# Fitting a nanobody to the helical face of a tetratricopeptide repeat protein

This site posed a problem of mixed chemistry. The helices of the target, a tetratricopeptide repeat protein from Bacteroidales (possibly a single domain), presented aromatic and aliphatic side chains beside lysine, serine and asparagine. A binder had to cover the nonpolar surface while leaving the polar groups with partners or access to water.

Target sequence: MELISNMLNTDFQEKDKLYYMRGNLYSKKSDWHKAMNDYQKAIDLNAESPAVGARKVLLDILNFYNKDMYNQ

Starting nanobody (VHH): QVQLQESGGGLVQAGGSLRLSCAASGSTSDILHIGWYRQAPGKEREQVAGITNDGKIGYADSVKGRFTISRDNDTVYLQMNSLKPEDTAVYYCAAYVLDDSGGRPWSKYWGQGTQVTVSS

The predicted pose of the binder on its target:
Amino acid sequence: MELISNMLNTDFQEKDKLYYMRGNLYSKKSDWHKAMNDYQKAIDLNAESPAVGARKVLLDILNFYNKDMYNQ
Amino acid sequence: QVQLQESGGGLVQAGGSLRLSCAASGSTSDILHIGWYRQAPGKEREQVAGITNDGKIGYADSVKGRFTISRDNDTVYLQMNSLKPEDTAVYYCAAYVLDDSGGRPWSKYWGQGTQVTVSS
Repeated sequence: MELISNMLNTDFQEKDKLYYMRGNLYSKKSDWHKAMNDYQKAIDLNAESPAVGARKVLLDILNFYNKDMYNQ
Repeated sequence: QVQLQESGGGLVQAGGSLRLSCAASGSTSDILHIGWYRQAPGKEREQVAGITNDGKIGYADSVKGRFTISRDNDTVYLQMNSLKPEDTAVYYCAAYVLDDSGGRPWSKYWGQGTQVTVSS
């Protein structure tokens, strides 16, 4: 986590891959909103990022629980 | 790789109960979410319950109050009470898995399904 975050504060090439990797780490920690944010940053930098698929899957999961939790 | 095995389906009279099990094996530490789904003949598959790796639980309105999801290690259960003929379907468990070792970051794995039939 910290290594990726430190590299993002530099001129590192391919930051889309770093955001995708950090999004995956946040997902494994169940930090859903930070995961979603990092996936979106990866997509903004590269529309072909695998974060496109990852974000869609995570949205499907969250919509089931958010509907039940907030709309019930 | 994750494998899912459902069990516990069968024939039951209306008002009865069944307990379904979903045993996960393989790379189970990568599972982020397990859900129970069902598909009746001629209908779309629908999610009826889910549990996340951090213990968040949700239900579809059609089963709330009657179905209870729980987890014991790598096995997820669905306790189905007050069953109705409308609950007749093939029930599937599915897992969302984040597997970053093979270059495909998210995969959804399905079990084979278990038939639940509720007679009037």

All structures and outcomes here were computed by a predictive model, and none was confirmed by experiment. Numbering is sequential along each chain and follows no antibody scheme. Each variant was made from, and compared with, the best design so far, called the baseline.

## CDR2, its neighbours and the aromatic patch

G58D put an acid at a CDR2 position where glycine only grazed target F64 and Y65. Predicted binding stayed about the same, and the replacement was not kept. The aspartate lay against both rings, and binder W106 picked up target S27. The cost of placing a charge beside aromatic surface may have cancelled the added contact.

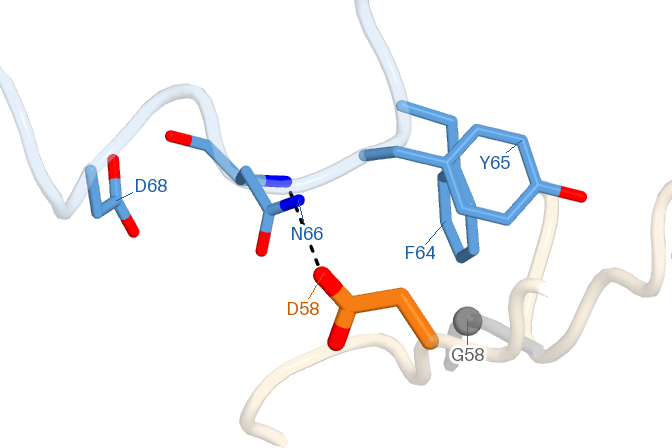
G58D near target F64, Y65 and D68, with the old side chain gray, the new one orange and target residues blue. Each close-up shows one of several predicted models, with close polar atoms joined by dashes; a bond that most other predictions lack is treated as absent in the text.

G50E+T52L changed two CDR2 residues: G50, whose backbone hydrogen-bonded to target Y65, and T52, which rested against target W32 and Y65. The pair was predicted to impair binding and was dropped. The complex could not be modelled reliably, so there were no new contacts to read. A glutamate may have crowded target Y65, but G50E was never tested alone.

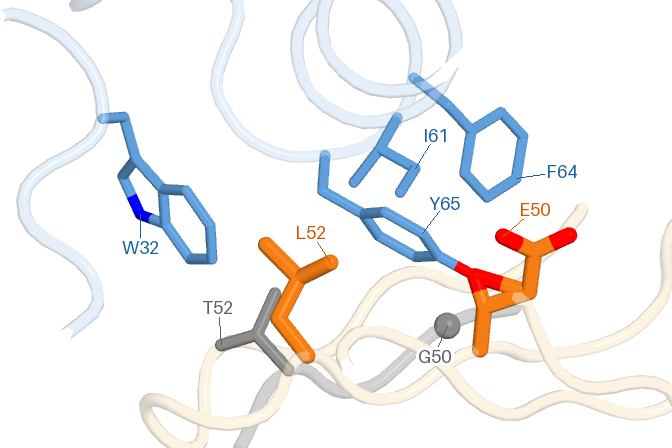
G50E+T52L with target W32, I61, F64 and Y65.

In L32F+Y96F, the original CDR1 leucine had touched target S27 and K28, and the CDR3 tyrosine had covered target V57 and I61. The result was a predicted loss, leaving the starting design as the baseline. No trustworthy binding arrangement emerged. Either the extra bulk in CDR1 or the missing hydroxyl in CDR3 could have been responsible.

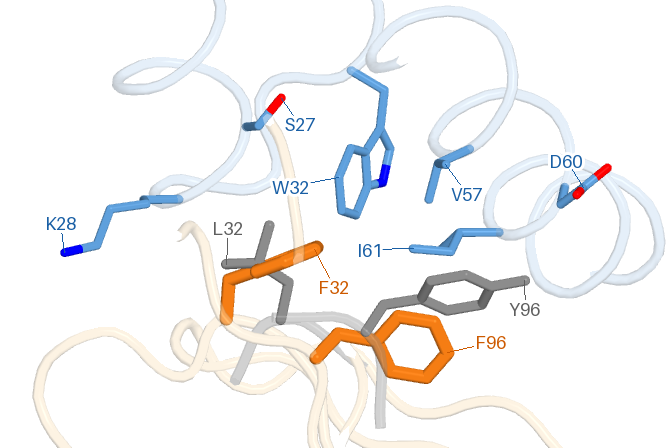
L32F+Y96F with target S27, K28, V57 and I61.

T52L+I57T replaced the threonine lying against target W32 and Y65 together with a CDR2 isoleucine that only brushed Y65. This variant gave a predicted gain and became the baseline. L52 met the same two rings, T57 remained peripheral, and binder N53 gained contact with target W32. Leucine plausibly suited the aromatic patch better than the smaller, polar threonine, although its effect was not separated from that of I57T.

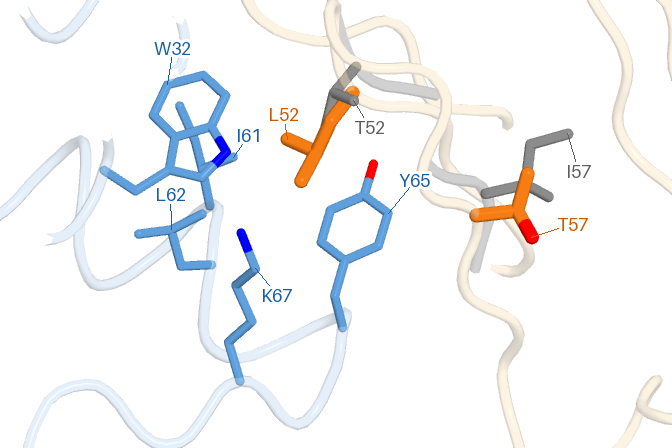
T52L+I57T with target W32, I61, L62 and Y65.

L52F then exchanged that leucine, seated against target W32 and Y65, for an aromatic ring. A predicted loss followed, so leucine stayed. Phenylalanine kept both partners and reached target I61, while binder A60 met target F64, but binder N53 lost target W32. The rigid ring may have displaced the loop, making the extra contacts a poor trade.

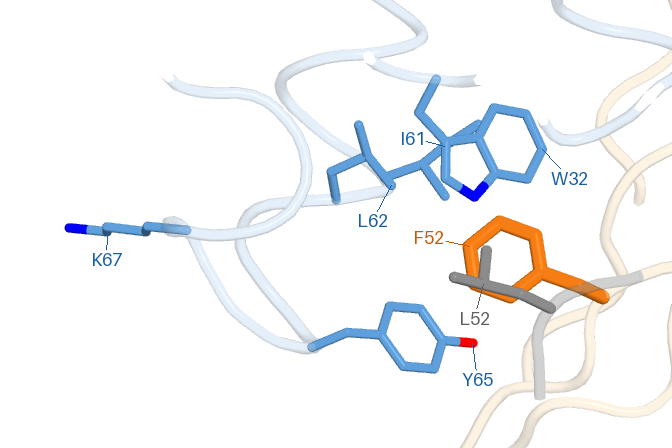
L52F among target W32, I61, L62 and Y65.

Y59F removed the hydroxyl from a CDR2 tyrosine at the fringe of target F64. The prediction hardly moved, and the baseline was retained. Phenylalanine made the same marginal contact, suggesting that the hydroxyl contributed little to the interface.

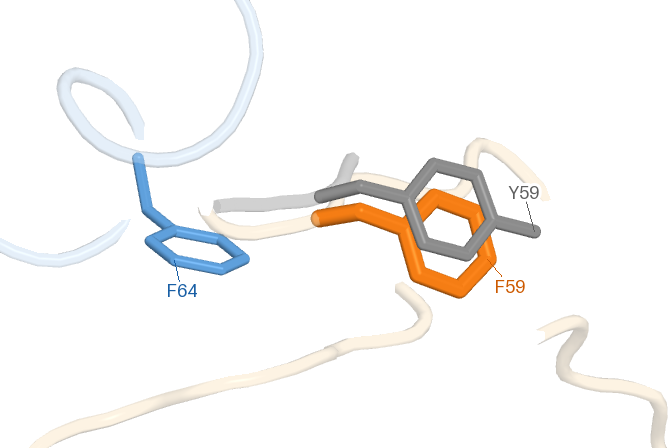
Y59F beside target F64.

## CDR1 and the edges of CDR2

L32I moved the branch point of a CDR1 side chain that, in this baseline, leaned on target S27. It was predicted to improve binding and was carried forward. Isoleucine lay against target K28 and W32. Since the two isomers are alike in size and hydrophobicity, shape was the likely reason, letting this position reach the tryptophan.

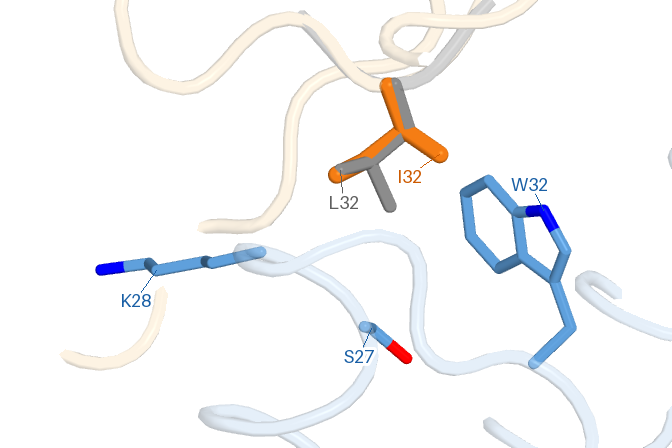
L32I with target S27, K28 and W32.

Y59F was tried again with I32 in place, the tyrosine still only skimming target F64. There was no appreciable predicted change, and Y59 remained. The new ring came lightly against target F64 and D68, apparently too loosely to matter.

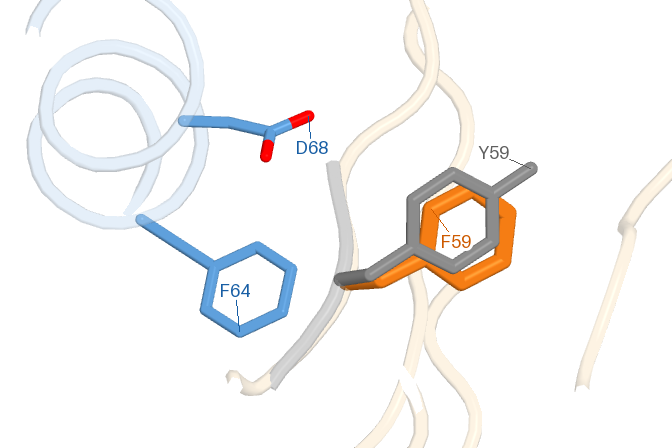
Y59F beside target F64 and D68.

D30Q+I34L altered two CDR1 residues. D30 had formed a salt bridge with target K28, whereas I34 scarcely reached target Y65. The variant was set aside after a predicted loss. Q30 only grazed the lysine, and L34 had no consistent partner. Elsewhere, the backbone of binder R104 bonded to target Y20, and binder P105 left target A54. A weaker hold on the lysine or altered packing beneath the loop could have accounted for the loss.

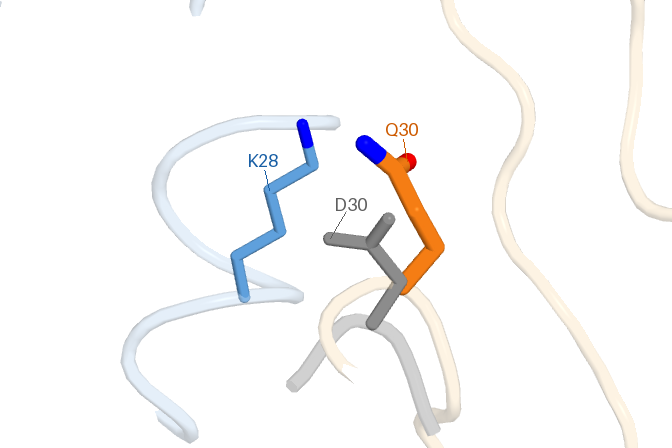
D30Q beside target K28.

D54I made a CDR2 position nonpolar where aspartate had touched target S30 and hydrogen-bonded to target W32. The replacement was predicted to impair binding and was rejected. Isoleucine still met the serine but could not form the hydrogen bond. Binder H33, N53 and P105 also lost contacts, though L98, D100 and R104 in CDR3 gained some. The aspartate probably helped to position this turn against the target.

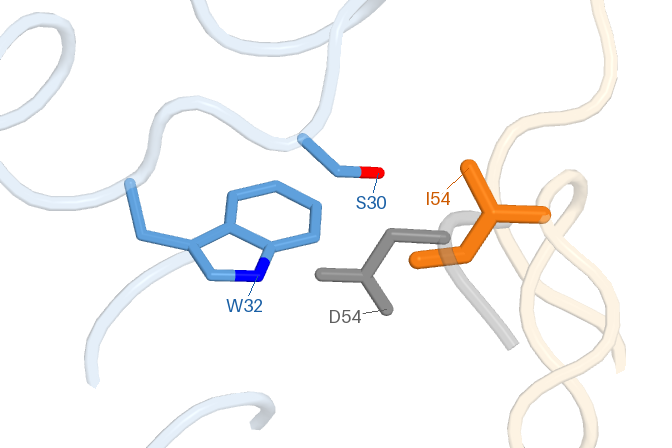
D54I with target S30 and W32.

K56V shortened a CDR2 lysine that lay along target Y65. With predicted binding essentially level, the baseline kept its lysine. Valine only just reached the ring, which suggested that close packing from this position was dispensable.

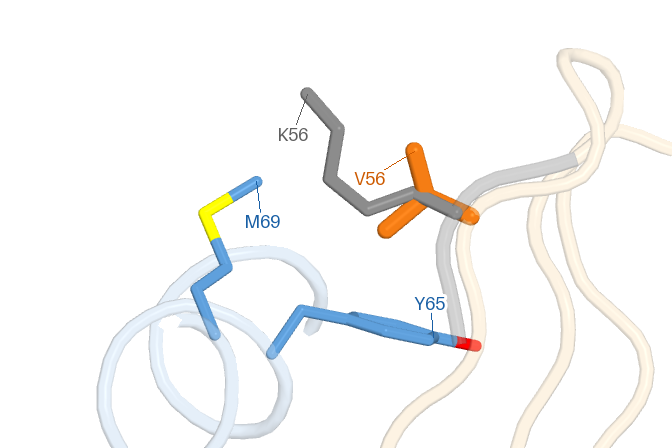
K56V with target Y65 and M69.

D54F returned to the aspartate that contacted target S30 and bonded to target W32. Here the predicted loss was large, and D54 was retained. Phenylalanine sat against target K29 and S30 without the hydrogen bond. As with isoleucine, CDR3 contacts shifted and binder N53 came away from target W32. Together, the two variants suggested that this polar edge tolerated hydrophobic bulk poorly.

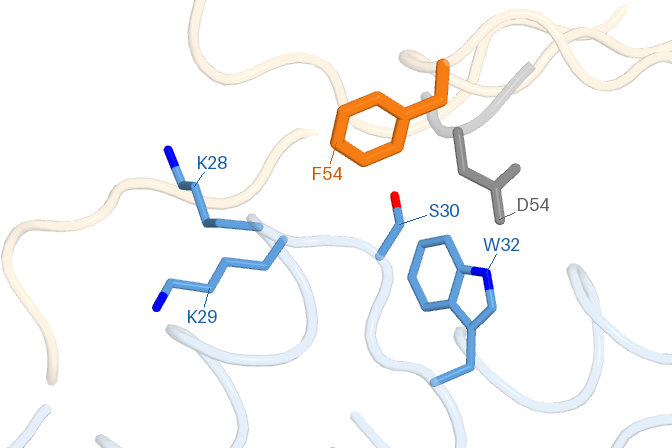
D54F with target K28, K29, S30 and W32.

## The loops around target K28 and Y65

G58S+L98V combined replacements in CDR2 and CDR3. The glycine had made only glancing contact with target F64 and Y65, and the leucine had rested on target N24 and K28. A predicted gain made this the new baseline. S58 packed against both rings and hydrogen-bonded to the backbone of target F64, while V98 kept the leucine's partners. Binder W106 gained a hydrogen bond to target N24 and contact with target Y39 but left target I61, and binder P105 left target A54. The serine's bond, the resettled CDR3 or both may have helped.

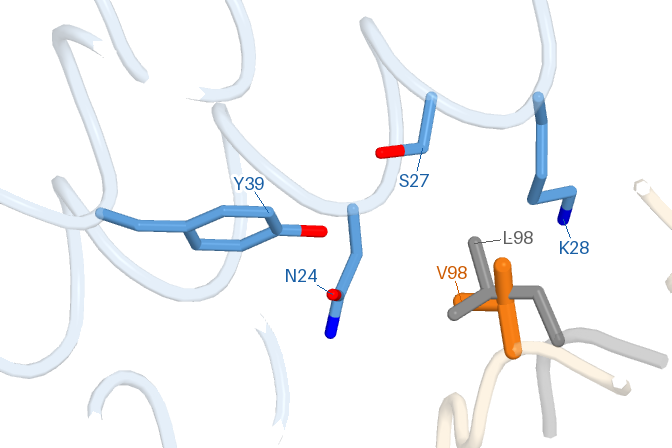
L98V with target N24, S27, K28 and Y39.

D30W+I51F replaced the CDR1 aspartate paired with target K28 and a CDR2 isoleucine whose backbone bonded to target Y65. The predicted effect was roughly neutral, and neither replacement was adopted. W30 spread over target L25 and K28, and F51 preserved the backbone bond. Binder L52 gained a backbone bond to target Y65 and binder K64 a salt bridge to target D68, but binder L52, V98 and W106 lost some packing. These changes may simply have balanced.

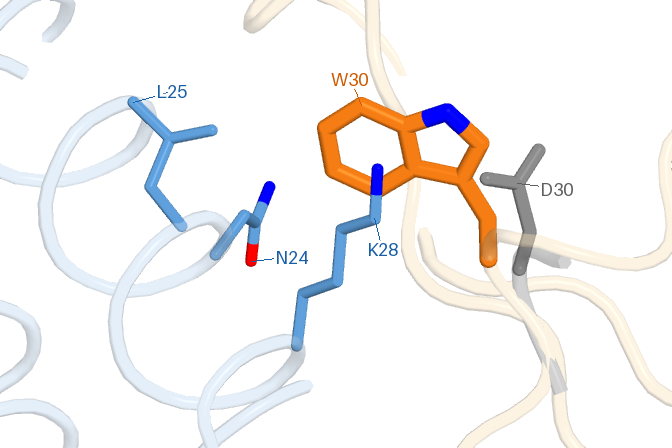
D30W with target N24, L25 and K28.

H33Y+D100I involved a CDR1 histidine that touched target I61 and Y65 and hydrogen-bonded to the latter, plus a CDR3 aspartate with no stable partner in this baseline. The combination brought a predicted loss and was discarded. Y33 kept the packing without the hydrogen bond, I100 reached target L25 and K28, and several other contacts shifted. Losing the histidine's bond was a plausible cause, though removing an acid near the target lysine could also have mattered.

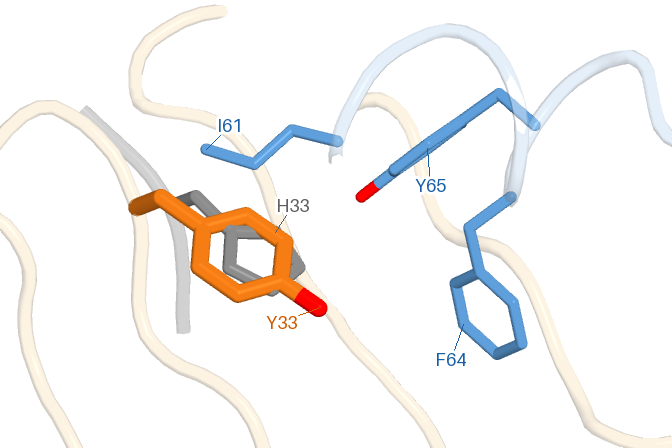
H33Y with target I61, F64 and Y65.

D30N swapped the aspartate salt-bridged to target K28 for a neutral amide of similar size. It was predicted to improve binding and joined the baseline. Asparagine held the same lysine through a hydrogen bond. The contacts alone did not explain the gain, but an amide may have cost less to strip of water than a carboxylate.

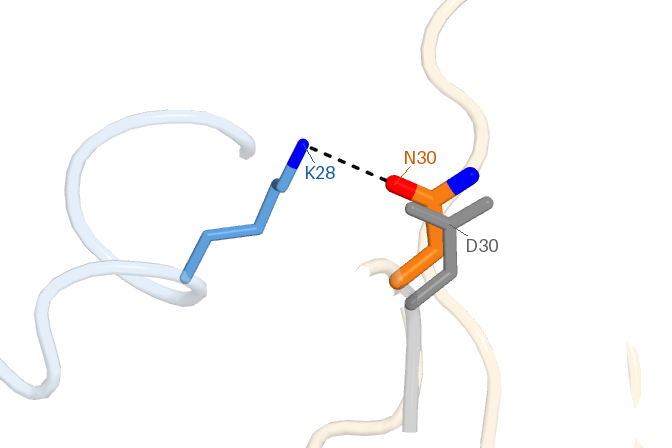
D30N beside target K28.

L52Y introduced a phenol where leucine fitted against target W32 and Y65. This was predicted to impair binding severely, and leucine was kept. Tyrosine added packing with target I61 and a bond to its backbone, and binder Y59 and A60 found new partners. However, binder H33 lost both its packing and its hydrogen bond with target Y65, and binder I32 left target S27. As with phenylalanine, a ring here seemed to gain contacts at its neighbours' expense.

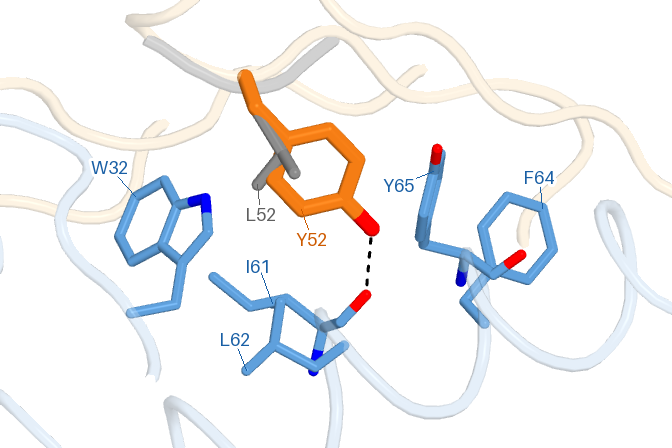
L52Y among target W32, I61, L62, F64 and Y65.

K56R+R104E changed the CDR2 lysine resting on target Y65 and reversed the charge of a CDR3 arginine whose backbone bonded to target Y20. The outcome was a predicted loss, so the baseline stood. R56 still lay on target Y65, but E104 made no lasting contact. Binder G50 lost its backbone bond to target Y65, while binder D54 gained a bond to target W32. Because position 56 had tolerated valine, R104E was the likelier cause, though it was not isolated.

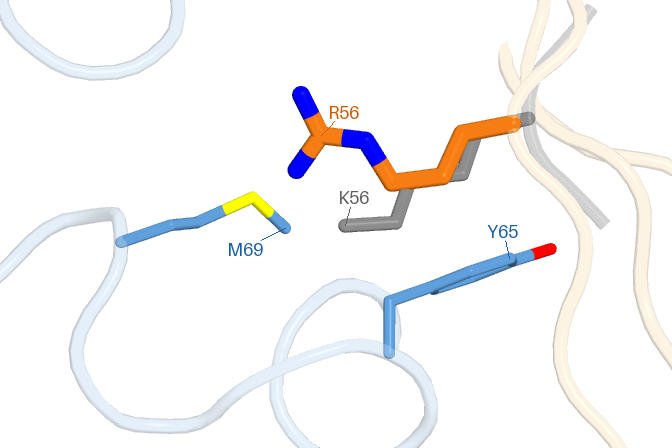
K56R with target Y65 and M69.

## The whole interface

The best design carried D30N+L32I+T52L+I57T+G58S+L98V. It showed a large predicted gain over the starting nanobody, and its interface was modelled with moderate confidence.

Final sequence: QVQLQESGGGLVQAGGSLRLSCAASGSTSNIIHIGWYRQAPGKEREQVAGILNDGKTSYADSVKGRFTISRDNDTVYLQMNSLKPEDTAVYYCAAYVVDDSGGRPWSKYWGQGTQVTVSS

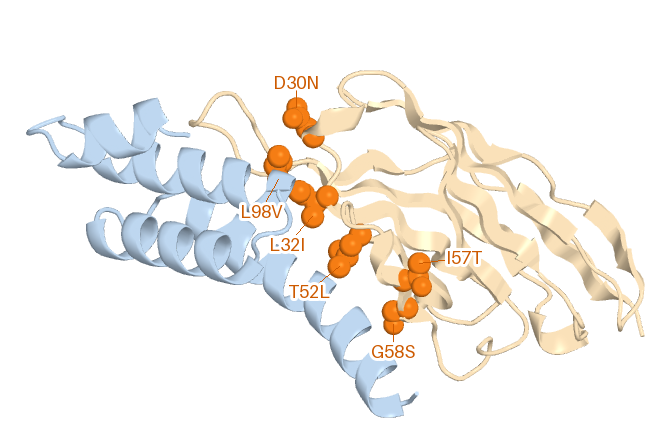
The final complex, with the target pale blue, the binder pale orange and side chains that differ from the start as orange spheres.

At the target's aromatic patch of W32, F64 and Y65, the predictions favored modestly sized side chains. These were isoleucine at binder position 32, leucine at 52 and serine at 58, the last supported only as part of a pair. Binder H33 and the backbones of G50 and I51 supplied hydrogen bonds to target Y65. From the framework, Q47 touched target F64 and K64 paired with target D68.

Along the polar edge at target S27, K28 and S30, the predictions favored short polar residues, namely binder N30 and D54 alongside the unvaried N53. In CDR3, V98 met target N24 and K28, Y96 covered target V57 and I61, and W106 spanned target N24, S27, Y39, A54, V57 and L58. That tryptophan was never replaced, so its importance rested on the modelled contacts alone.

The predictions argued against aromatic rings at binder position 52 and hydrophobic bulk at 54. Paired variants gave weaker grounds to leave binder G50, H33 and R104 alone, while K56V and Y59F made little difference. Added contacts did not guarantee a predicted gain, particularly when the new side chain disturbed its neighbours' hold on target W32 or Y65.